Designing a minibinder against a DUF4326 domain-containing protein

The site on this DUF4326 domain-containing protein mixed greasy side chains with charged ones, spread over helices, loops and a short strand. A binder had to cover the nonpolar patches without leaving the neighbouring charges and backbone groups stripped of water and unpaired.

Target sequence: MCYVVNKYKTEFDVDIQRGTIWGNPHKDGTRTENIERFKNHLKDEIRRGNITREMLLSLHGKRLGCTCSPLPCHGDIIAVLVNKLAGTHTELDI

Starting binder sequence: NKSFFYNFFTDEMFRLRVRQILVNELGLENLSEFSFDYFVYRMYLLYLYYEEKYPGLSDDEIFKKIAEEFKNGPYSFLVKMYKKSQ

Structure prediction before any mutation:
């Protein structure tokens, strides 16, 4: 599976913090608000073709590095989507 | 990292409790193996958090809190991602 780790406590494969293509540009709201905004952001990036099915599937089996763990964050949205794609080979459903 | 995965995937009692929450509390059935494993992972992180921060809680109380976090709490967005599928 794809999953989020704390990059300062655990080895990671992909950095998902701000400044990367996987980053959450939203920081001004509550944690819950910023996660919801990231879900919409990711949906838009997929629709625009900036994030492809192949890019998401490349994260399968990867550890996503963030500072948020164990708290919920935008990385959870990425991991869920990747795990859905890897498990079912369905169209992206975000 | 591989040892960390074995702790989650080999604890059959923990995985059973997670399955019970997913089905009975959250209405999530027929998850793929990778999707189920992600819920196991996130619920185990919460279990460790509650065990450390609230050492007086029983396992049943911890699992009740975990279910609430996913049903109505900060983790509810994970459940919604599986229920909003069209």
């Amino acid at each position: 599976m794809c999953y989020v780790v704390n990059k300062y406590k655990t080895e990671f494969d992909v950095d998902i913090q701000r400044g990367t293509i996987w980053g959450n540009p939203h920081k001004d709201g509550t944690r819950t608000e910023n996660i919801e905004r990231f879900k919409n952001h990711l949906k838009d990036e997929i629709r625009r073709g900036n994030i492809t099915r192949e890019m998401l599937l490349s994260l399968h089996g990867k550890r996503l590095g963030c500072t948020c763990s164990p708290l919920p964050c935008h990385g959870d949205i990425i991991a869920v989507l990747v795990n859905k794609l890897a498990g079912t080979h369905t169209e992206l459903d975000i | 990292n591989k040892s960390f995965f074995y702790n989650f995937f080999t604890d059959e009692m923990f995985r059973l409790r997670v399955r019970q929450i997913l089905v009975n509390e959250l209405g999530l059935e027929n998850l793929s193996e990778f999707s189920f494993d992600y819920f196991v992972y996130r619920m185990y992180l919460l279990y460790l958090y509650y065990e450390e921060k609230y050492p007086g809680l029983s396992d049943d109380e911890i699992f009740k809190k975990i279910a609430e976090e996913f049903k109505n709490g900060p983790y509810s967005f994970l459940v919604k991602m599986y229920k909003k599928s069209q």

All structures were computed, and every effect came from comparing predicted interfaces, with nothing measured. Each design was made from the best so far, called the template, and was compared with it. Substitutions always refer to the binder.

Design 1. For M81→R and Y82→R, predicted binding was greatly weakened relative to the template. In helix 5, M81 had rested against target I77 and V80, and Y82 against target V80 and K84. The variant could not be placed reliably. Two positive charges may have suited this greasy, lysine-flanked patch poorly.

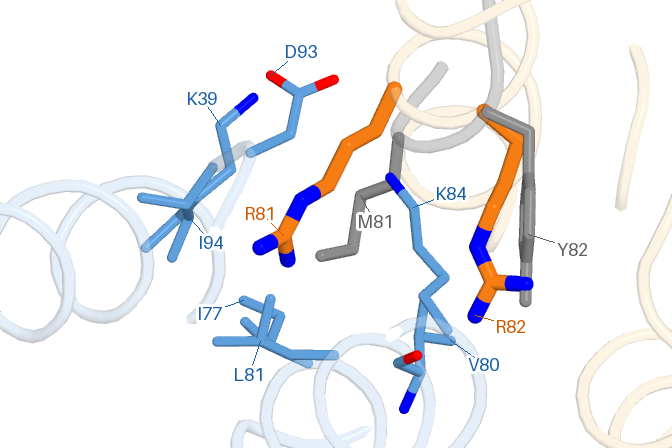
M81→R and Y82→R overlaid on the template's pose near target I77, V80 and K84, with old side chains gray, new ones orange and target residues blue. Dashes in these pictures mark polar contacts in a single prediction; the description keeps to bonds found in a majority of the models.

Design 2. F34→Y, Y38→N and K84→Y were predicted to leave the binder far less able to bind. In helix 3, F34 had covered target M1, H60, N83, A86 and G87, while Y38 lay against target M1, C2, Y3, A79 and V80 and hydrogen-bonded to D76. Binder K84 had no stable partner. No dependable pose emerged, and losing the large ring at 38 was a plausible cause.

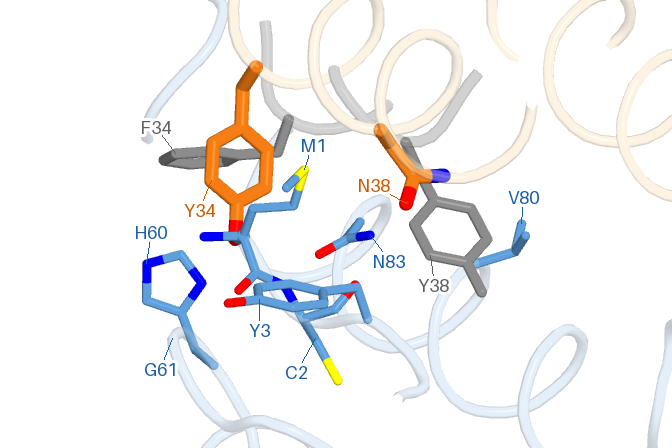
F34→Y and Y38→N near target M1, Y3, H60 and V80.

Design 3. The Y41→F, Y82→F and S85→E variant was a far worse predicted binder than the template, with an uncertain pose. Both tyrosines had met the target, unlike loop residue S85. Y41, in helix 3, had touched target M1, Y3 and V4 and hydrogen-bonded to the V4 backbone. Phenylalanine has no hydroxyl for such a bond, which may have mattered.

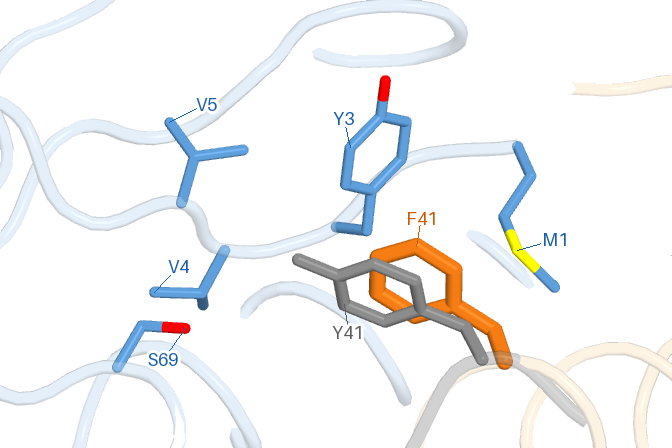
Y41→F near target M1, Y3 and V4.

Design 4. Y82→W with Q86→N was predicted to be detrimental to binding. W82 hydrogen-bonded to target K84 through backbone but lost the tyrosine's packing, and terminal N86 only grazed that lysine. Binder S85 gained contacts with target K84 as M81 lost its bond there. The new polar contacts apparently did not repay the lost cover over target V80.

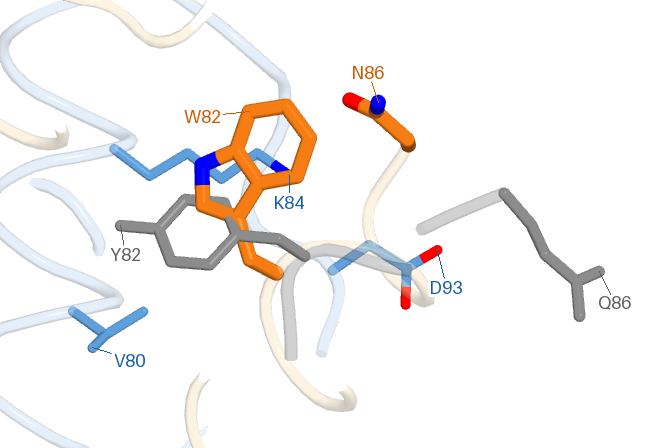
Y82→W and Q86→N near target V80 and K84.

Design 5. With S35→Q, R42→H and Q86→K, predicted binding went sharply down, and no pose was trustworthy. S35 and Q86 had made little or no contact. R42, in helix 3, had formed a salt bridge with target D76 and hydrogen bonds to the backbone of target P70 and L71. Histidine, shorter and mostly neutral, probably could not do both jobs.

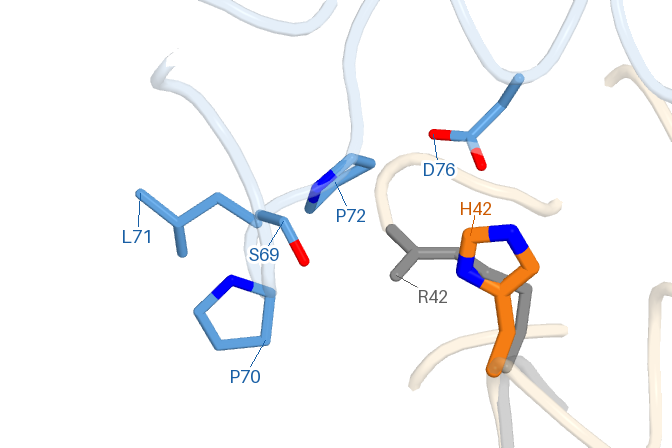
R42→H overlaid on the template's pose near target P70, L71 and D76.

Design 6. The S35→W and M81→L variant was dropped, as it was predicted to bind worse. The binder docked differently: W35 found no lasting partner, and L81 met target P72 instead of I77 and V80. Either the bulky indole or the branched leucine might have disturbed the original fit.

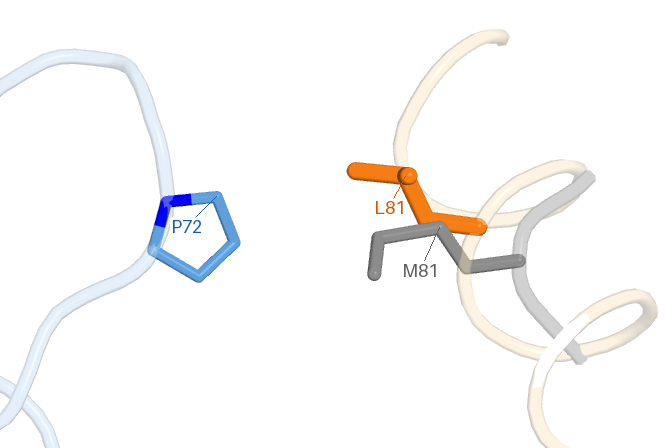
M81→L near target P72, with the old binder overlaid on the new pose.

Design 7. For N1→S and Y38→F, predicted binding was greatly weakened, and the pose became unreliable. Terminal N1 had made no stable contact. Phenylalanine kept the ring at 38 but lacked the hydroxyl, suggesting that the hydrogen bond to target D76 mattered alongside the packing.

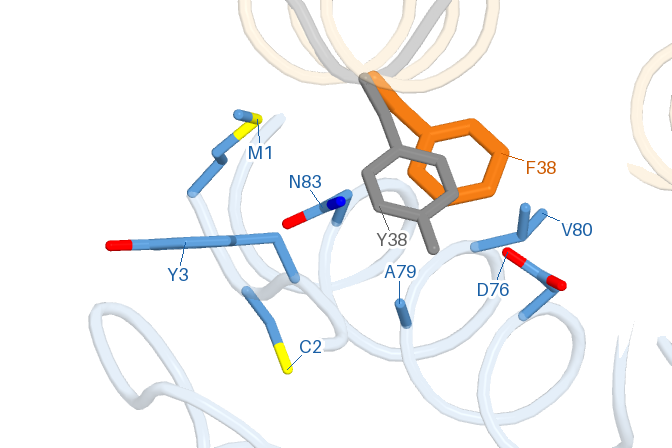
Y38→F overlaid on the template's pose near target Y3, D76 and V80.

Design 8. P74→E and Y82→L were predicted to leave the binder better able to bind. Loop residue P74 had only brushed target P72, whereas E74 formed a salt bridge with target R31. L82 kept the nonpolar contact with target V80, and binder S85 now leaned on target K84. The new charge pair plausibly outweighed a lost backbone bond from M81 and the approach of binder K84 to target K43. This became the template.

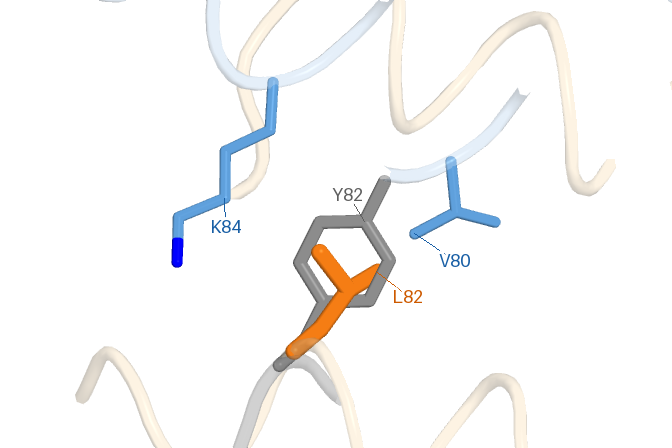
Y82→L near target V80 and K84.

Design 9. The S32→N and F34→Y variant was a far worse predicted binder than the template. Loop residue S32 had touched target G87, beside the patch under F34. Both substitutions added modest size and polarity, but no credible pose resulted, and the old contacts did not explain why.

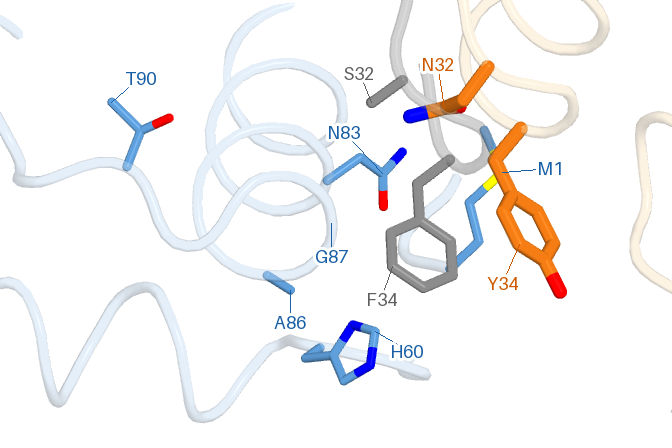
S32→N and F34→Y near target H60, N83 and G87.

Design 10. T10→S, Y75→F and L78→I were predicted to be beneficial together. Position 10, in helix 1, stayed clear of the target. In helix 5, F75 kept the tyrosine's contact with target P72, and I78 reached target V80 as well as D76. Binder Y49 also settled onto target P70. Fuller nonpolar packing may have explained the gain, and all three were carried forward.

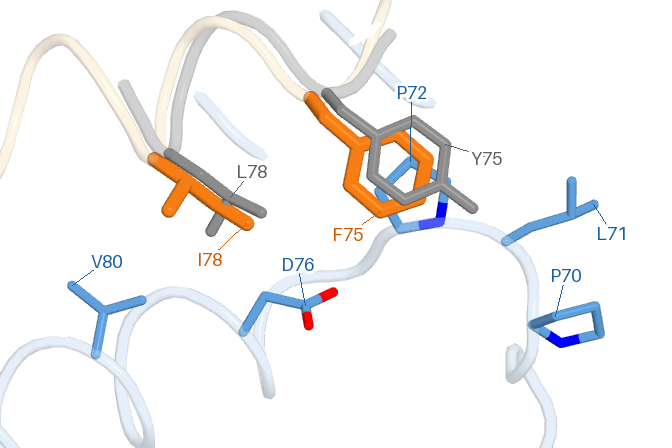
Y75→F and L78→I near target P72, D76 and V80.

Design 11. With R42→L, Y49→M and L82→H, predicted binding fell steeply, leaving no convincing pose. Leucine could supply neither the charge nor the hydrogen bonds of R42, a likely cost that echoed design 5. However, the residues covering target P70 and V80 had changed too.

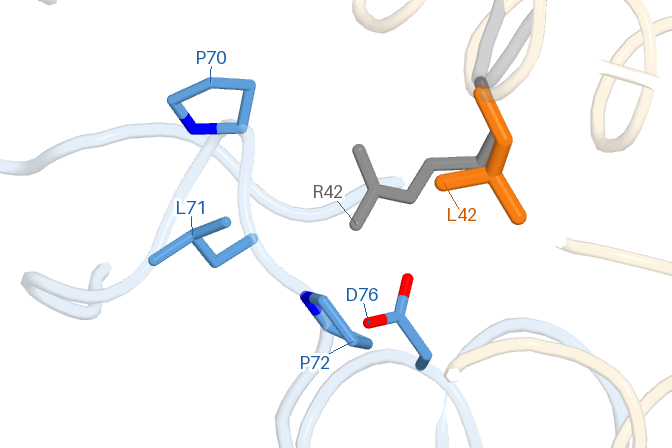
R42→L overlaid on the template's pose near target P70, L71 and D76.

Design 12. The S32→N and S35→V variant was discarded, being predicted to bind far worse. S32 had touched target G87, while S35, in helix 3, had skimmed target N83 and K84. The variant had no well-defined pose, and such light contacts left the size of the loss unexplained.

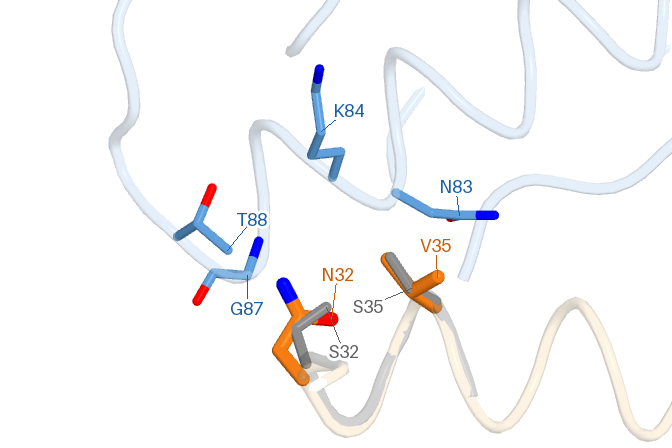
S32→N and S35→V overlaid on the template's pose near target N83, K84 and G87.

Design 13. For F5→L, F34→N and E74→P, predicted binding was much weakened. L5, in helix 1, lost target M1 and Y3. N34 kept only target M1 and N83 from the ring's broad footprint, and P74 gave up the salt bridge to target R31. Binder D37 met target M1, but apparently could not offset these losses.

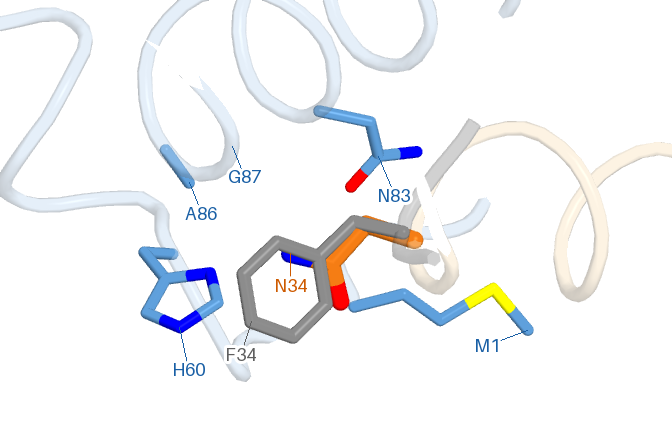
F34→N near target M1, H60 and N83.

Design 14. F4→Y, F34→H and E74→T were predicted to leave the binder far less able to bind. Position 4 made no steady contact either way. The smaller ring of H34 missed target M1 and G87, neutral T74 lost the pairing with target R31, and binder Y49 left target P70. As in design 13, reduced cover at 34 and the missing charge were both suspects.

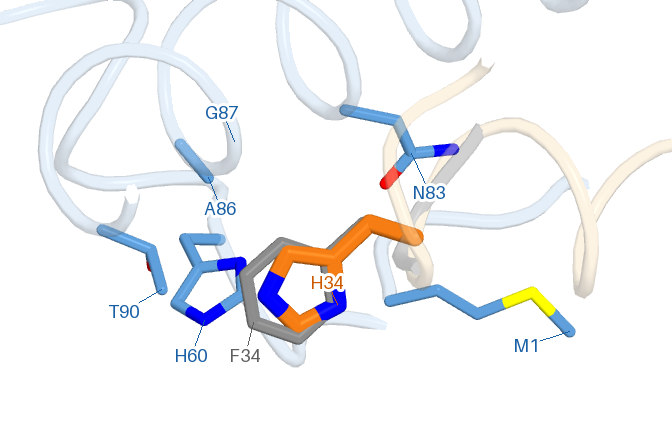
F34→H near target H60, N83 and A86.

Design 15. The F9→M, F34→Y and F39→L variant was a better predicted binder than the template, and replaced it. Flexible M9, in helix 1, reached target M1, which F9 no longer held. Y34 preserved the phenylalanine's footprint, L39 stayed off the interface, and binder M81 regained its backbone bond to target K84. Tyrosine at 34 was therefore acceptable in this setting, despite designs 2 and 9.

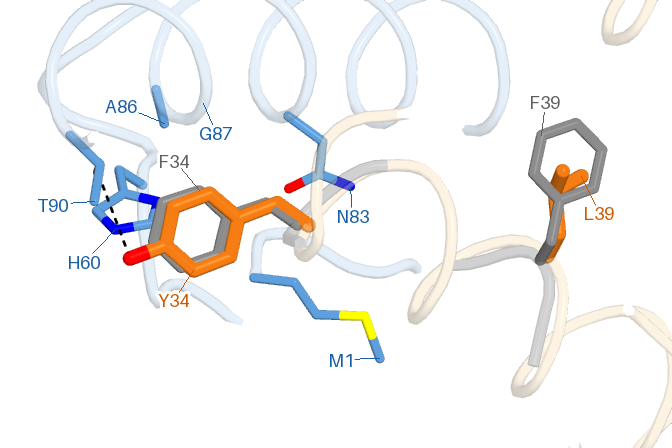
F34→Y and F39→L near target M1, H60 and N83.

Design 16. S32→N, Y50→F and E52→K were predicted to be beneficial and were carried forward. Positions 50 and 52, in helix 3, remained out of contact. S32 had by now only brushed target N83 and G87, whereas the longer N32 hydrogen-bonded to the N83 backbone and rested on G87. That bond may have helped, although N32 and Y34 had fared badly together in design 9, so the surrounding sequence evidently mattered.

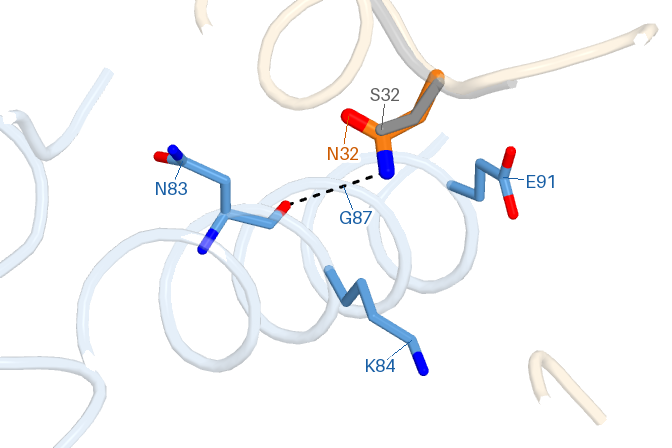
S32→N near target N83 and G87.

Design 17. With S35→N, Y38→N and L45→W, predicted binding went far down. N35 gained a hydrogen bond to the backbone of target V80, and W45, like L45, merely grazed target S69 and P70. N38 barely reached the tyrosine's former partners and lost the bond to target D76. Binder Y41, I78 and L82 also shed contacts, suggesting that Y38 had helped seat the wider interface.

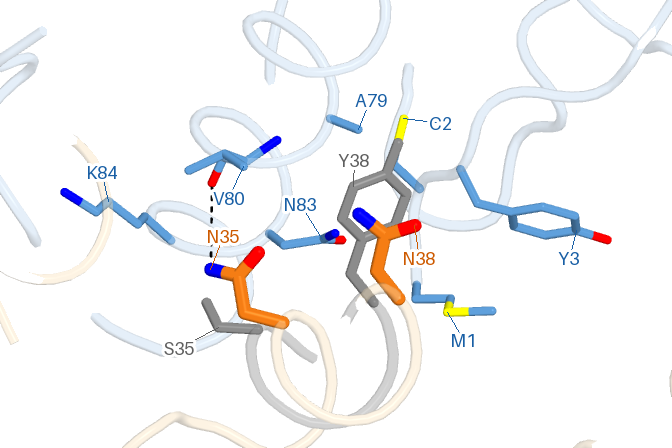
Y38→N and S35→N near target M1, Y3, V80 and N83.

Design 18. The Y41→E and F77→L variant was set aside, with weaker predicted binding. E41 still touched target M1 and Y3 but lost the bond to the V4 backbone. In helix 5, L77 kept target I35 and I77 while exchanging P72 and D76 for E36 and K39. Binder Y38 also slipped off target M1 and C2. The two rings had probably fitted their sites better.

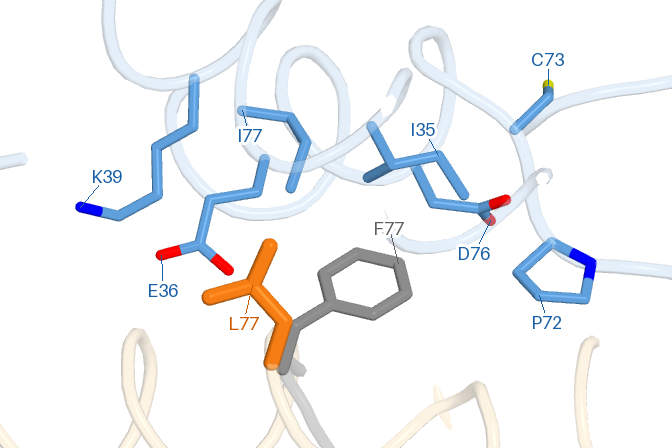
F77→L near target I35, K39, P72 and I77.

Design 19. For D37→Q, Y38→A and L45→I, all in helix 3, predicted binding was severely weakened. The binder adopted another pose, with Q37 glancing off target T32 and P72, A38 against target L71 and P72, and I45 on target A79 and V80. Removing the tyrosine had plausibly cost the helix its anchor.

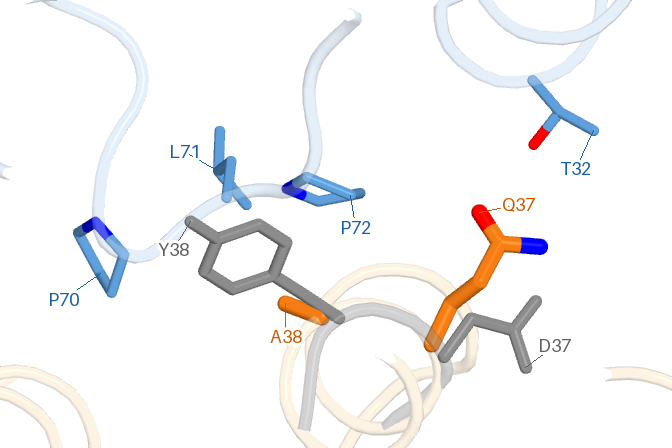
Y38→A and D37→Q near target T32, L71 and P72, with the old binder overlaid on the new pose.

The best overall was design 16, which combined the substitutions of designs 8, 10, 15 and 16. It had a confidently modelled interface and was predicted to bind far better than the starting binder.

Final binder sequence: NKSFFYNFMSDEMFRLRVRQILVNELGLENLNEYSFDYLVYRMYLLYLYFEKKYPGLSDDEIFKKIAEEFKNGEFSFIVKMLKKSQ

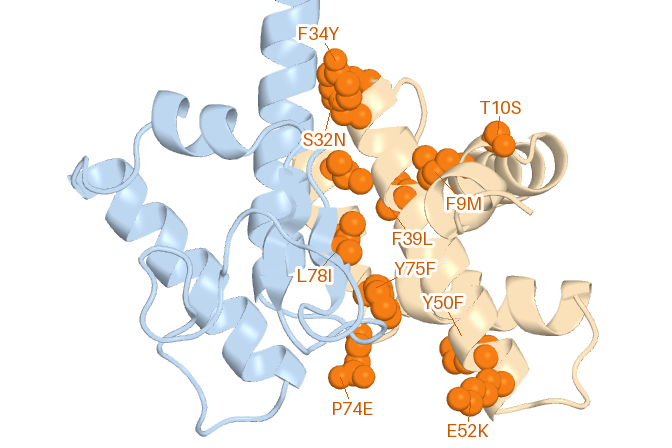
The final complex, with the target pale blue, the binder pale orange and side chains that differ from the start as orange spheres.

The predictions favored a core on binder helix 3: a large aromatic at 34 over target M1 and H60, tyrosines at 38 and 41 bonding to target D76 and the V4 backbone, and arginine at 42 pairing with target D76. On helix 5 they favored nonpolar F75, F77, I78, M81 and L82 across target P72, I35, I77 and V80. At the rim they favored glutamate at 74 facing target R31 and, depending on context, asparagine at 32. They disfavored shrinking the core rings, removing the hydroxyls at 38 and 41, losing the charge at 42 or 74, and placing arginines at 81 and 82. Since no substitution was tried alone, each of these preferences remained an inference from grouped changes.